Target, a CRM domain-containing protein from unclassified Candidatus Bathyarchaeota (possibly one domain of it): MSQVRNDQTLSNEPRKNPKKKRFHRLKRRSSNLKPKIWIGKTGVTDALIEQLNKQLKSDKLVKVKTQKVAIANKDLLEITKIVAVATKSSIVDVRGSTFTLYKPKTSTGNKKSTK

Starting minibinder: SEDEIMEFIRINMKNFLEFLKEEEEEEEEEEEEEEEEEEEEEEMEEEMSEYSEFLADFYAEASGVSKKEFLSFAKKVLN

Folding the sequences together gives this model.
């Protein structure tokens, strides 16, 4: 039986900010979402972007479903990239045929100027 | 192109930074105030780094840009 005392090379490593896993929680929220917007054979259109912009203002976190007719594997990632830039939103998760976008709500009080 | 990558990064990282600020407000009741100035900065940097790694993985698969190249652009945007 090894009697060696606890080696005294202390792994004294207090993490200052333990477990600030806000992104992980955001992805968890996204996995529980139901898709609200669908992309079909017409692909990414101005009408789709307008619809998505309205939804993002309301919900901040929105899941989009791309229908099979609209995608191949790489097309999903390309569609996700295009839509995120067009809506000025952030990609949270891409899985299966869906992707989830996040856009923070602008401060209230003053209406932001229409642009 | 470099301009496209930088635009993508700016959009995604800006919104994520705002997300972190909103979550911080929510957690304030949970965390009693401490020396939060420095800890907040480290915490944000870790979270931003994690998110940039996610974006790097995504962009490499979507567009073929190497993760190393993407992350170098991300550092430019953040600084």

The site joined a basic stretch of the target, from Lys19 to Arg29, to a largely hydrophobic surface formed by Phe23, helical Leu77 and strand residues Ile91, Val92 and Val94. The binder's two helices presented glutamates to the former and aromatic rings to the latter. All structures and outcomes here were computed, and none was measured.

Substitutions refer to the binder. Each variant was built from, and compared with, the working design, the highest-ranked sequence up to that point.

## Variant 1: I5T, E31N, S63T

This combination ranked better and became the working design. Binder positions 5 and 31 had no lasting target contact before or after. On helix 2, Ser63 had hydrogen-bonded to the target's Lys81, whereas Thr63, with its extra methyl group, rested against it. No single substitution could be credited.

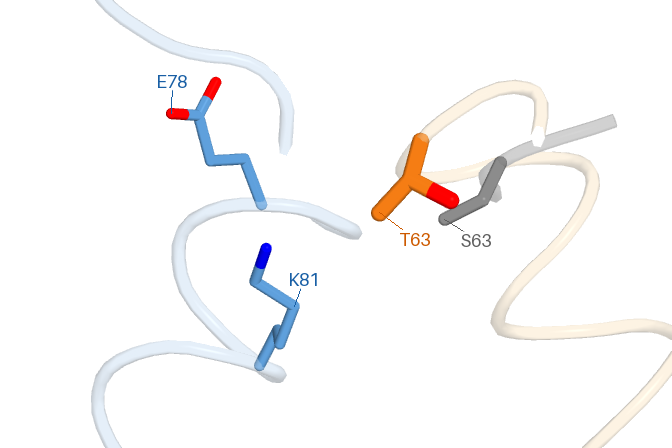
S63T beside target Glu78 and Lys81, with the old side chain gray, the new one orange and target residues blue. The close-ups each come from a single predicted structure, whose polar contacts are dashed; the text counts only contacts that most of the models share.

## Variant 2: E39Y, F54D, L55N

These substitutions were expected to hurt greatly, and the model could not place the binder reliably. On helix 2, Phe54 had lain against target Phe23, Ile91 and Val92, while Glu39 and Leu55 had made no persistent target contact. Putting a charge into that hydrophobic patch was a plausible cause, though losing Leu55 could also have disturbed the binder's fold.

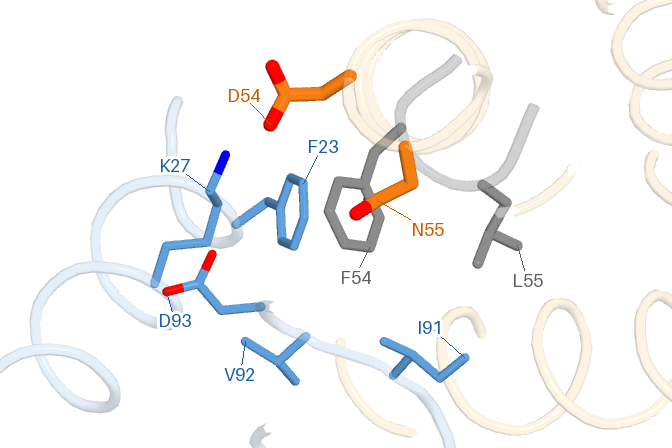
F54D and L55N, laid onto the earlier pose, near target Phe23, Ile91 and Val92.

## Variant 3: E24V

By the model, E24V made the binder more likely to bind, and it was carried forward. Both glutamate and valine at this helix 1 position only grazed target Arg22. Binder Glu27 gained a salt bridge to that arginine, while Leu20 lost its backbone hydrogen bond to it. Any benefit was probably indirect.

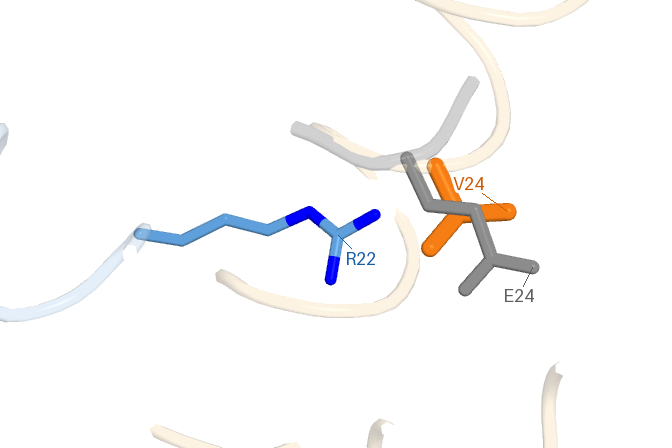
E24V near target Arg22.

## Variant 4: A62V

A62V ranked about level and was not kept. The larger side chain on helix 2 retained contact with target Leu77 and also reached Lys81. However, binder Phe8 lost Lys81, and Ile11 lost Val85 and Ser89, so gains and losses may have cancelled.

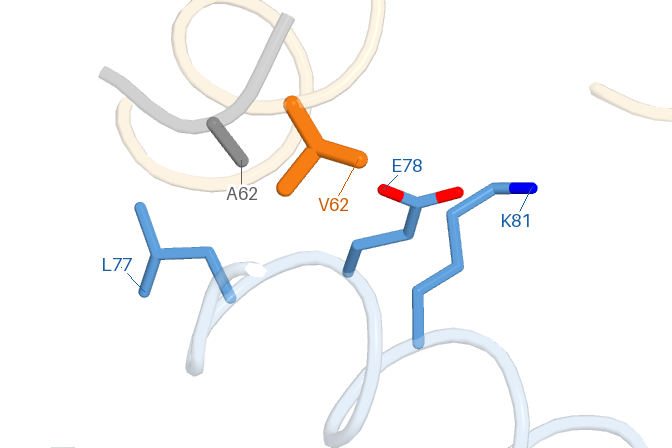
A62V with target Leu77, Glu78 and Lys81.

## Variant 5: F19R, E23Q, F58I

The model judged this variant far less likely to bind and found no dependable placement for it. Binder Phe19 had touched target Arg22, Leu26 and Tyr102; Glu23 had paired with Arg25 and Arg29; and Phe58 had spanned Leu77, Thr80, Lys81, Ile91 and Val94. Removing rings and making the binder more positive beside target arginines could both have contributed.

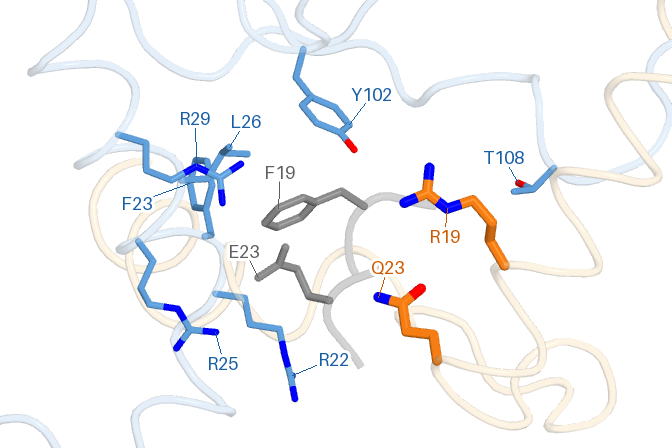
F19R and E23Q, laid onto the earlier pose, near target Arg22, Arg25, Leu26, Arg29 and Tyr102.

## Variant 6: E47D, E61R

Together, E47D and E61R were expected neither to help nor to hurt, and the working design stood. On helix 2, Asp47 preserved glutamate's salt bridge and backbone hydrogen bond with target Arg22. Arg61 leaned on target Leu77 as Glu61 had, suggesting that this contact used the side chain's carbon stem regardless of charge.

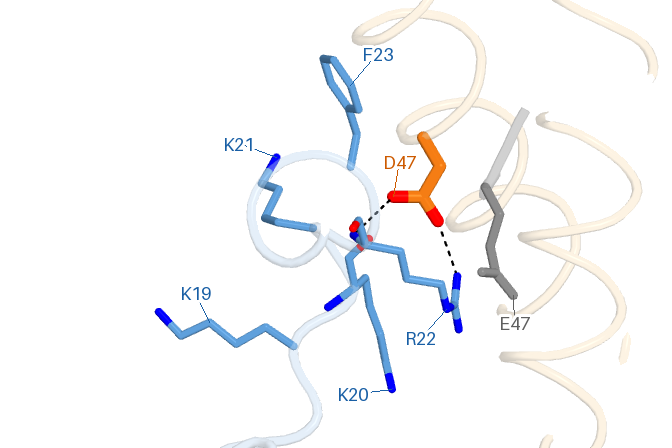
E47D beside target residues Lys19 to Phe23.

## Variant 7: E23F

E23F was predicted to destabilize the complex strongly and was dropped. The ring on helix 1 touched target Arg22 and Arg25 but could not replace glutamate's salt bridges to Arg25 and Arg29. Binder Glu27 and Glu43 also lost their bridges to Arg22 and Lys20, respectively. Charge pairing apparently mattered more here than bulk.

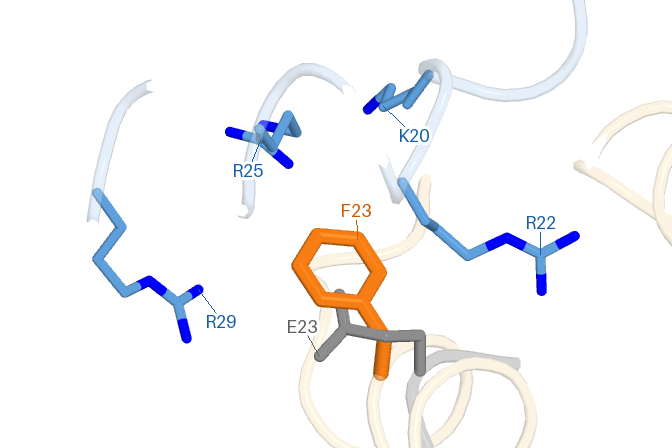
E23F among target Lys20, Arg22, Arg25 and Arg29.

## Variant 8: V24Y

With V24Y the ranking hardly moved, so valine stayed. Tyrosine made fuller contact with target Arg22, but binder Glu22 lost its hydrogen bond to Tyr102, and Glu43 its salt bridge to Lys20. The added contact seemed to bring no net benefit.

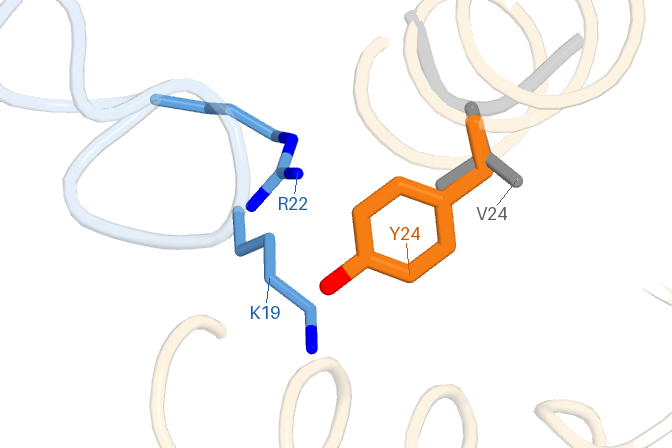
V24Y near target Lys19 and Arg22.

## Variant 9: E47D

Alone, E47D left predicted binding essentially unchanged and was not adopted. Aspartate again held target Arg22 through both side chain and backbone, while binder Glu43 switched its salt bridge from Lys20 to Arg22. Either acid appeared to suit position 47.

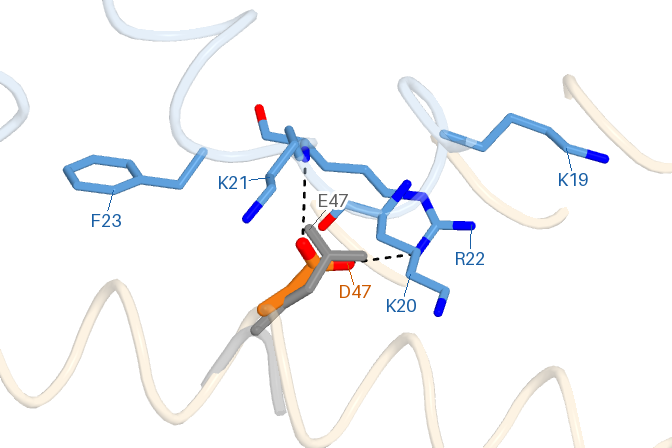
E47D with target Lys20, Lys21 and Arg22.

## Variant 10: E28I, S49R

The pair was predicted to stabilize the complex and entered the working design. Neither position 28 on helix 1 nor 49 on helix 2 consistently touched the target, before or after. Binder Glu46 replaced Glu43 as the partner of target Lys20, and Ile11 lost Val85. These contacts did not explain the gain.

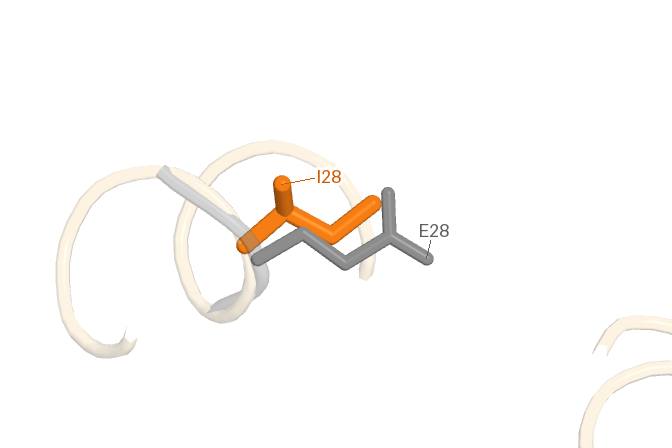
E28I, with the old binder laid onto the new pose and no target residue close enough to draw.

## Variant 11: F54Y

F54Y ranked far worse and was set aside. Tyrosine hydrogen-bonded to the backbone of target Val92 but gave up Ile91. One turn along helix 2, Phe58 lost target Thr80, Lys81 and Ile91, although Tyr59 picked up Leu77 and Ile91. Accommodating the hydroxyl probably disrupted a close hydrophobic fit.

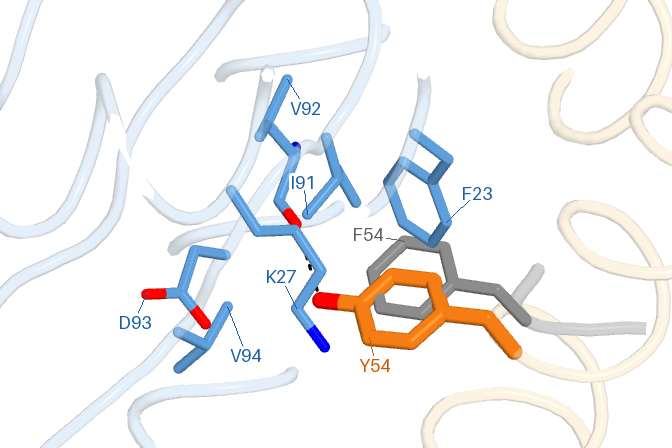
F54Y with target Phe23, Ile91, Val92 and Val94.

## Variant 12: L20E

L20E made binding much less likely, by the model, and leucine was retained. On helix 1, Leu20 had rested against target Arg22. Glutamate formed a salt bridge there instead, but the binder shifted, separating its Phe19 from target Leu26 and its Glu18 from Pro104. Leucine's nonpolar shape may have helped seat the helix.

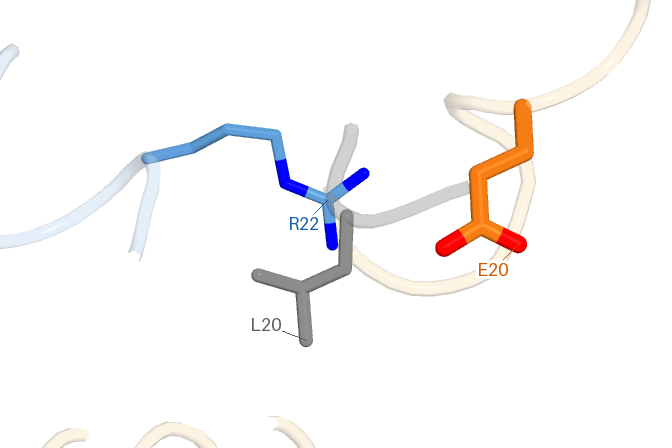
L20E beside target Arg22, with the old binder laid onto the new pose.

## Variant 13: E27Y, E50G

A large drop in rank followed E27Y and E50G, and the binder's placement became uncertain. Binder Glu27 had formed salt bridges with target Arg22 and Arg25, while Glu50 had touched Phe23 and hydrogen-bonded to His24. Lost charge pairing could have been responsible, as could glycine's tendency to loosen a helix.

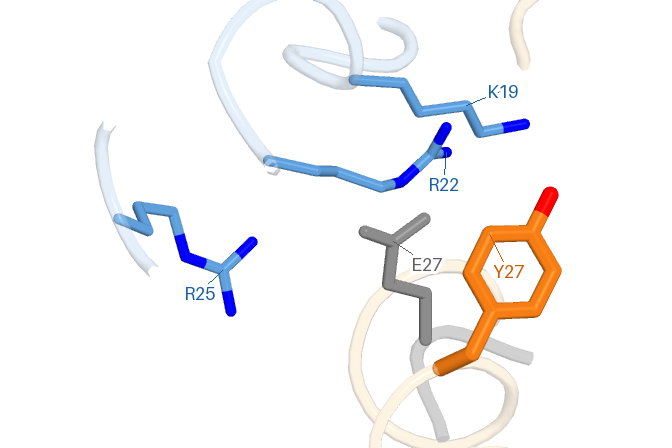
E27Y, laid onto the earlier pose, near target Lys19, Arg22 and Arg25.

## Variant 14: F16Y, E34L, F58L

These changes were expected to hurt substantially and were discarded. Binder Tyr16 kept target Phe23, adding a hydrogen bond to its backbone and contact with Leu26. Loop position 34 stayed clear of the target. Leu58 retained Leu77 and Ile91 but no longer reached Thr80, Lys81 or Val94, making the smaller side chain a likely, though unisolated, cause.

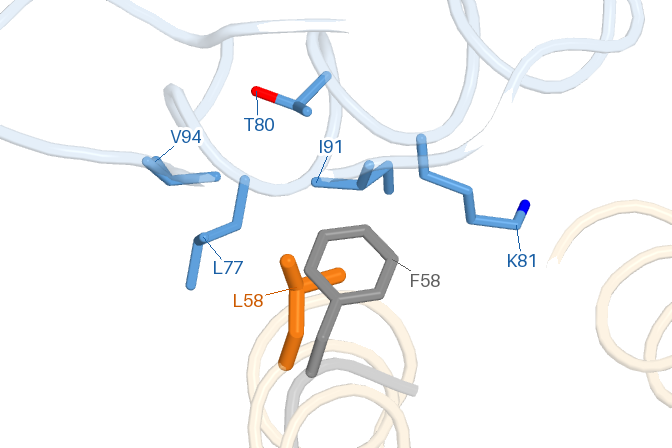
F58L with target Leu77, Thr80, Lys81, Ile91 and Val94.

## Variant 15: N15A, E50D, T63S

This variant ranked much like the working design, which remained in place. Binder Ala15 touched target Ser89 and Ser90, giving up asparagine's hydrogen bonds to Ser90 and the Lys88 backbone. Asp50 lost Phe23 and His24, while Ser63 recovered its hydrogen bond to Lys81. The lost interactions seemed dispensable, at least in this combination.

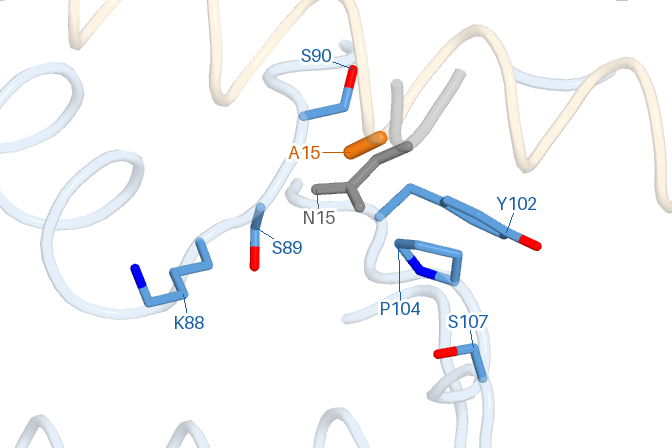
N15A near target Lys88, Ser89, Ser90 and Pro104.

## Variant 16: E7Q, I11L, N12Y

The model predicted that these helix 1 substitutions would sharply destabilize the complex, and it gave no trustworthy binding arrangement. Binder Glu7 had lacked a regular target partner, Ile11 had touched Lys88, and Asn12 had hydrogen-bonded to Ser90 and the Ile91 backbone. A bulky tyrosine may have been unable to fit against that strand, although it was not tested alone.

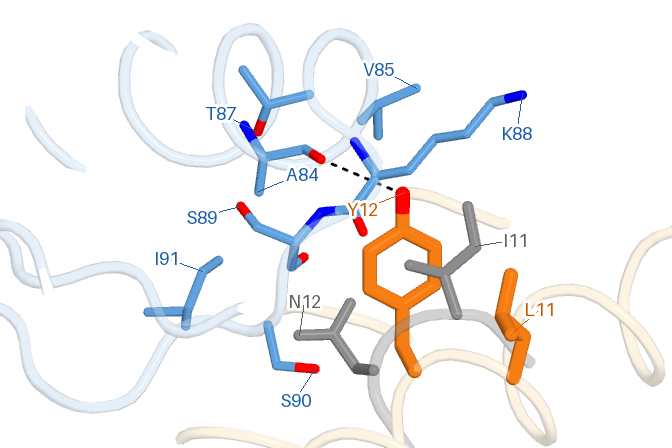
N12Y and I11L near target Val85, Lys88, Ser90 and Ile91.

## Variant 17: E34Q

E34Q had no clear effect on predicted binding and was not kept. Neither residue at this loop position engaged the target. Target Lys20 exchanged binder Glu46 for Glu35 and Glu40, suggesting that its acidic partners were interchangeable.

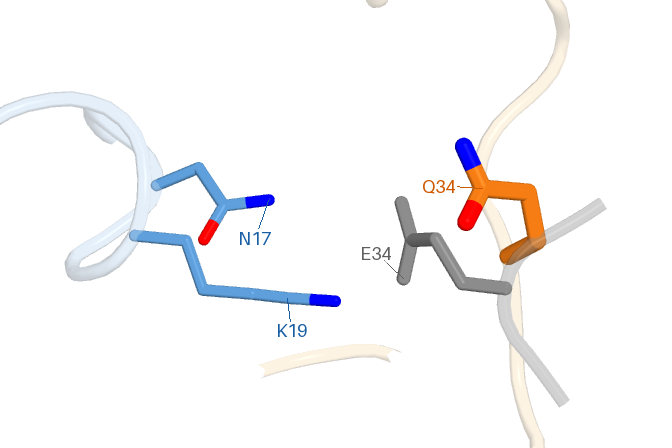
E34Q near target Asn17 and Lys19.

## What the predictions favor

The best design overall was variant 10, carrying I5T, E24V, E28I, E31N, S49R and S63T. It ranked far better than the start and had a confidently predicted interface.

Final sequence: SEDETMEFIRINMKNFLEFLKEEVEEEIEENEEEEEEEEEEEEMEEEMREYSEFLADFYAEATGVSKKEFLSFAKKVLN

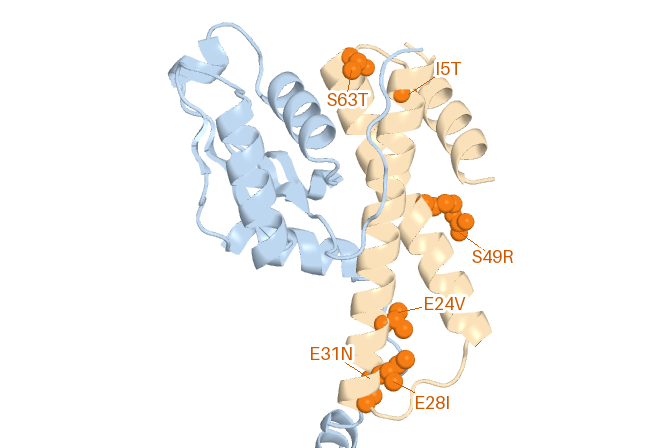
The final complex, with the target pale blue, the binder pale orange and side chains that differ from the start as orange spheres.

The gains came from substitutions at the rim of the interface or away from it. At its center, the predictions favored keeping binder Phe54 against target Phe23, Ile91 and Val92, and Leu20 against Arg22. With weaker evidence from combined substitutions, they also favored Phe58 across the target's helix and strands, Phe19 beside Leu26 and Tyr102, and a compact, polar Asn12 at Ser90 and Ile91.

Facing the target's arginines, the model preferred acids: glutamate at binder position 23 and probably 27, with either glutamate or aspartate serving at 47. Positions 24, 61 and 62 tolerated larger side chains.

The predictions argued against adding polarity at position 54, making Leu20 acidic, replacing Glu23 with a ring and, more tentatively, shrinking Phe58. A new hydrogen bond or salt bridge did not compensate when the surrounding hydrophobic fit was disturbed.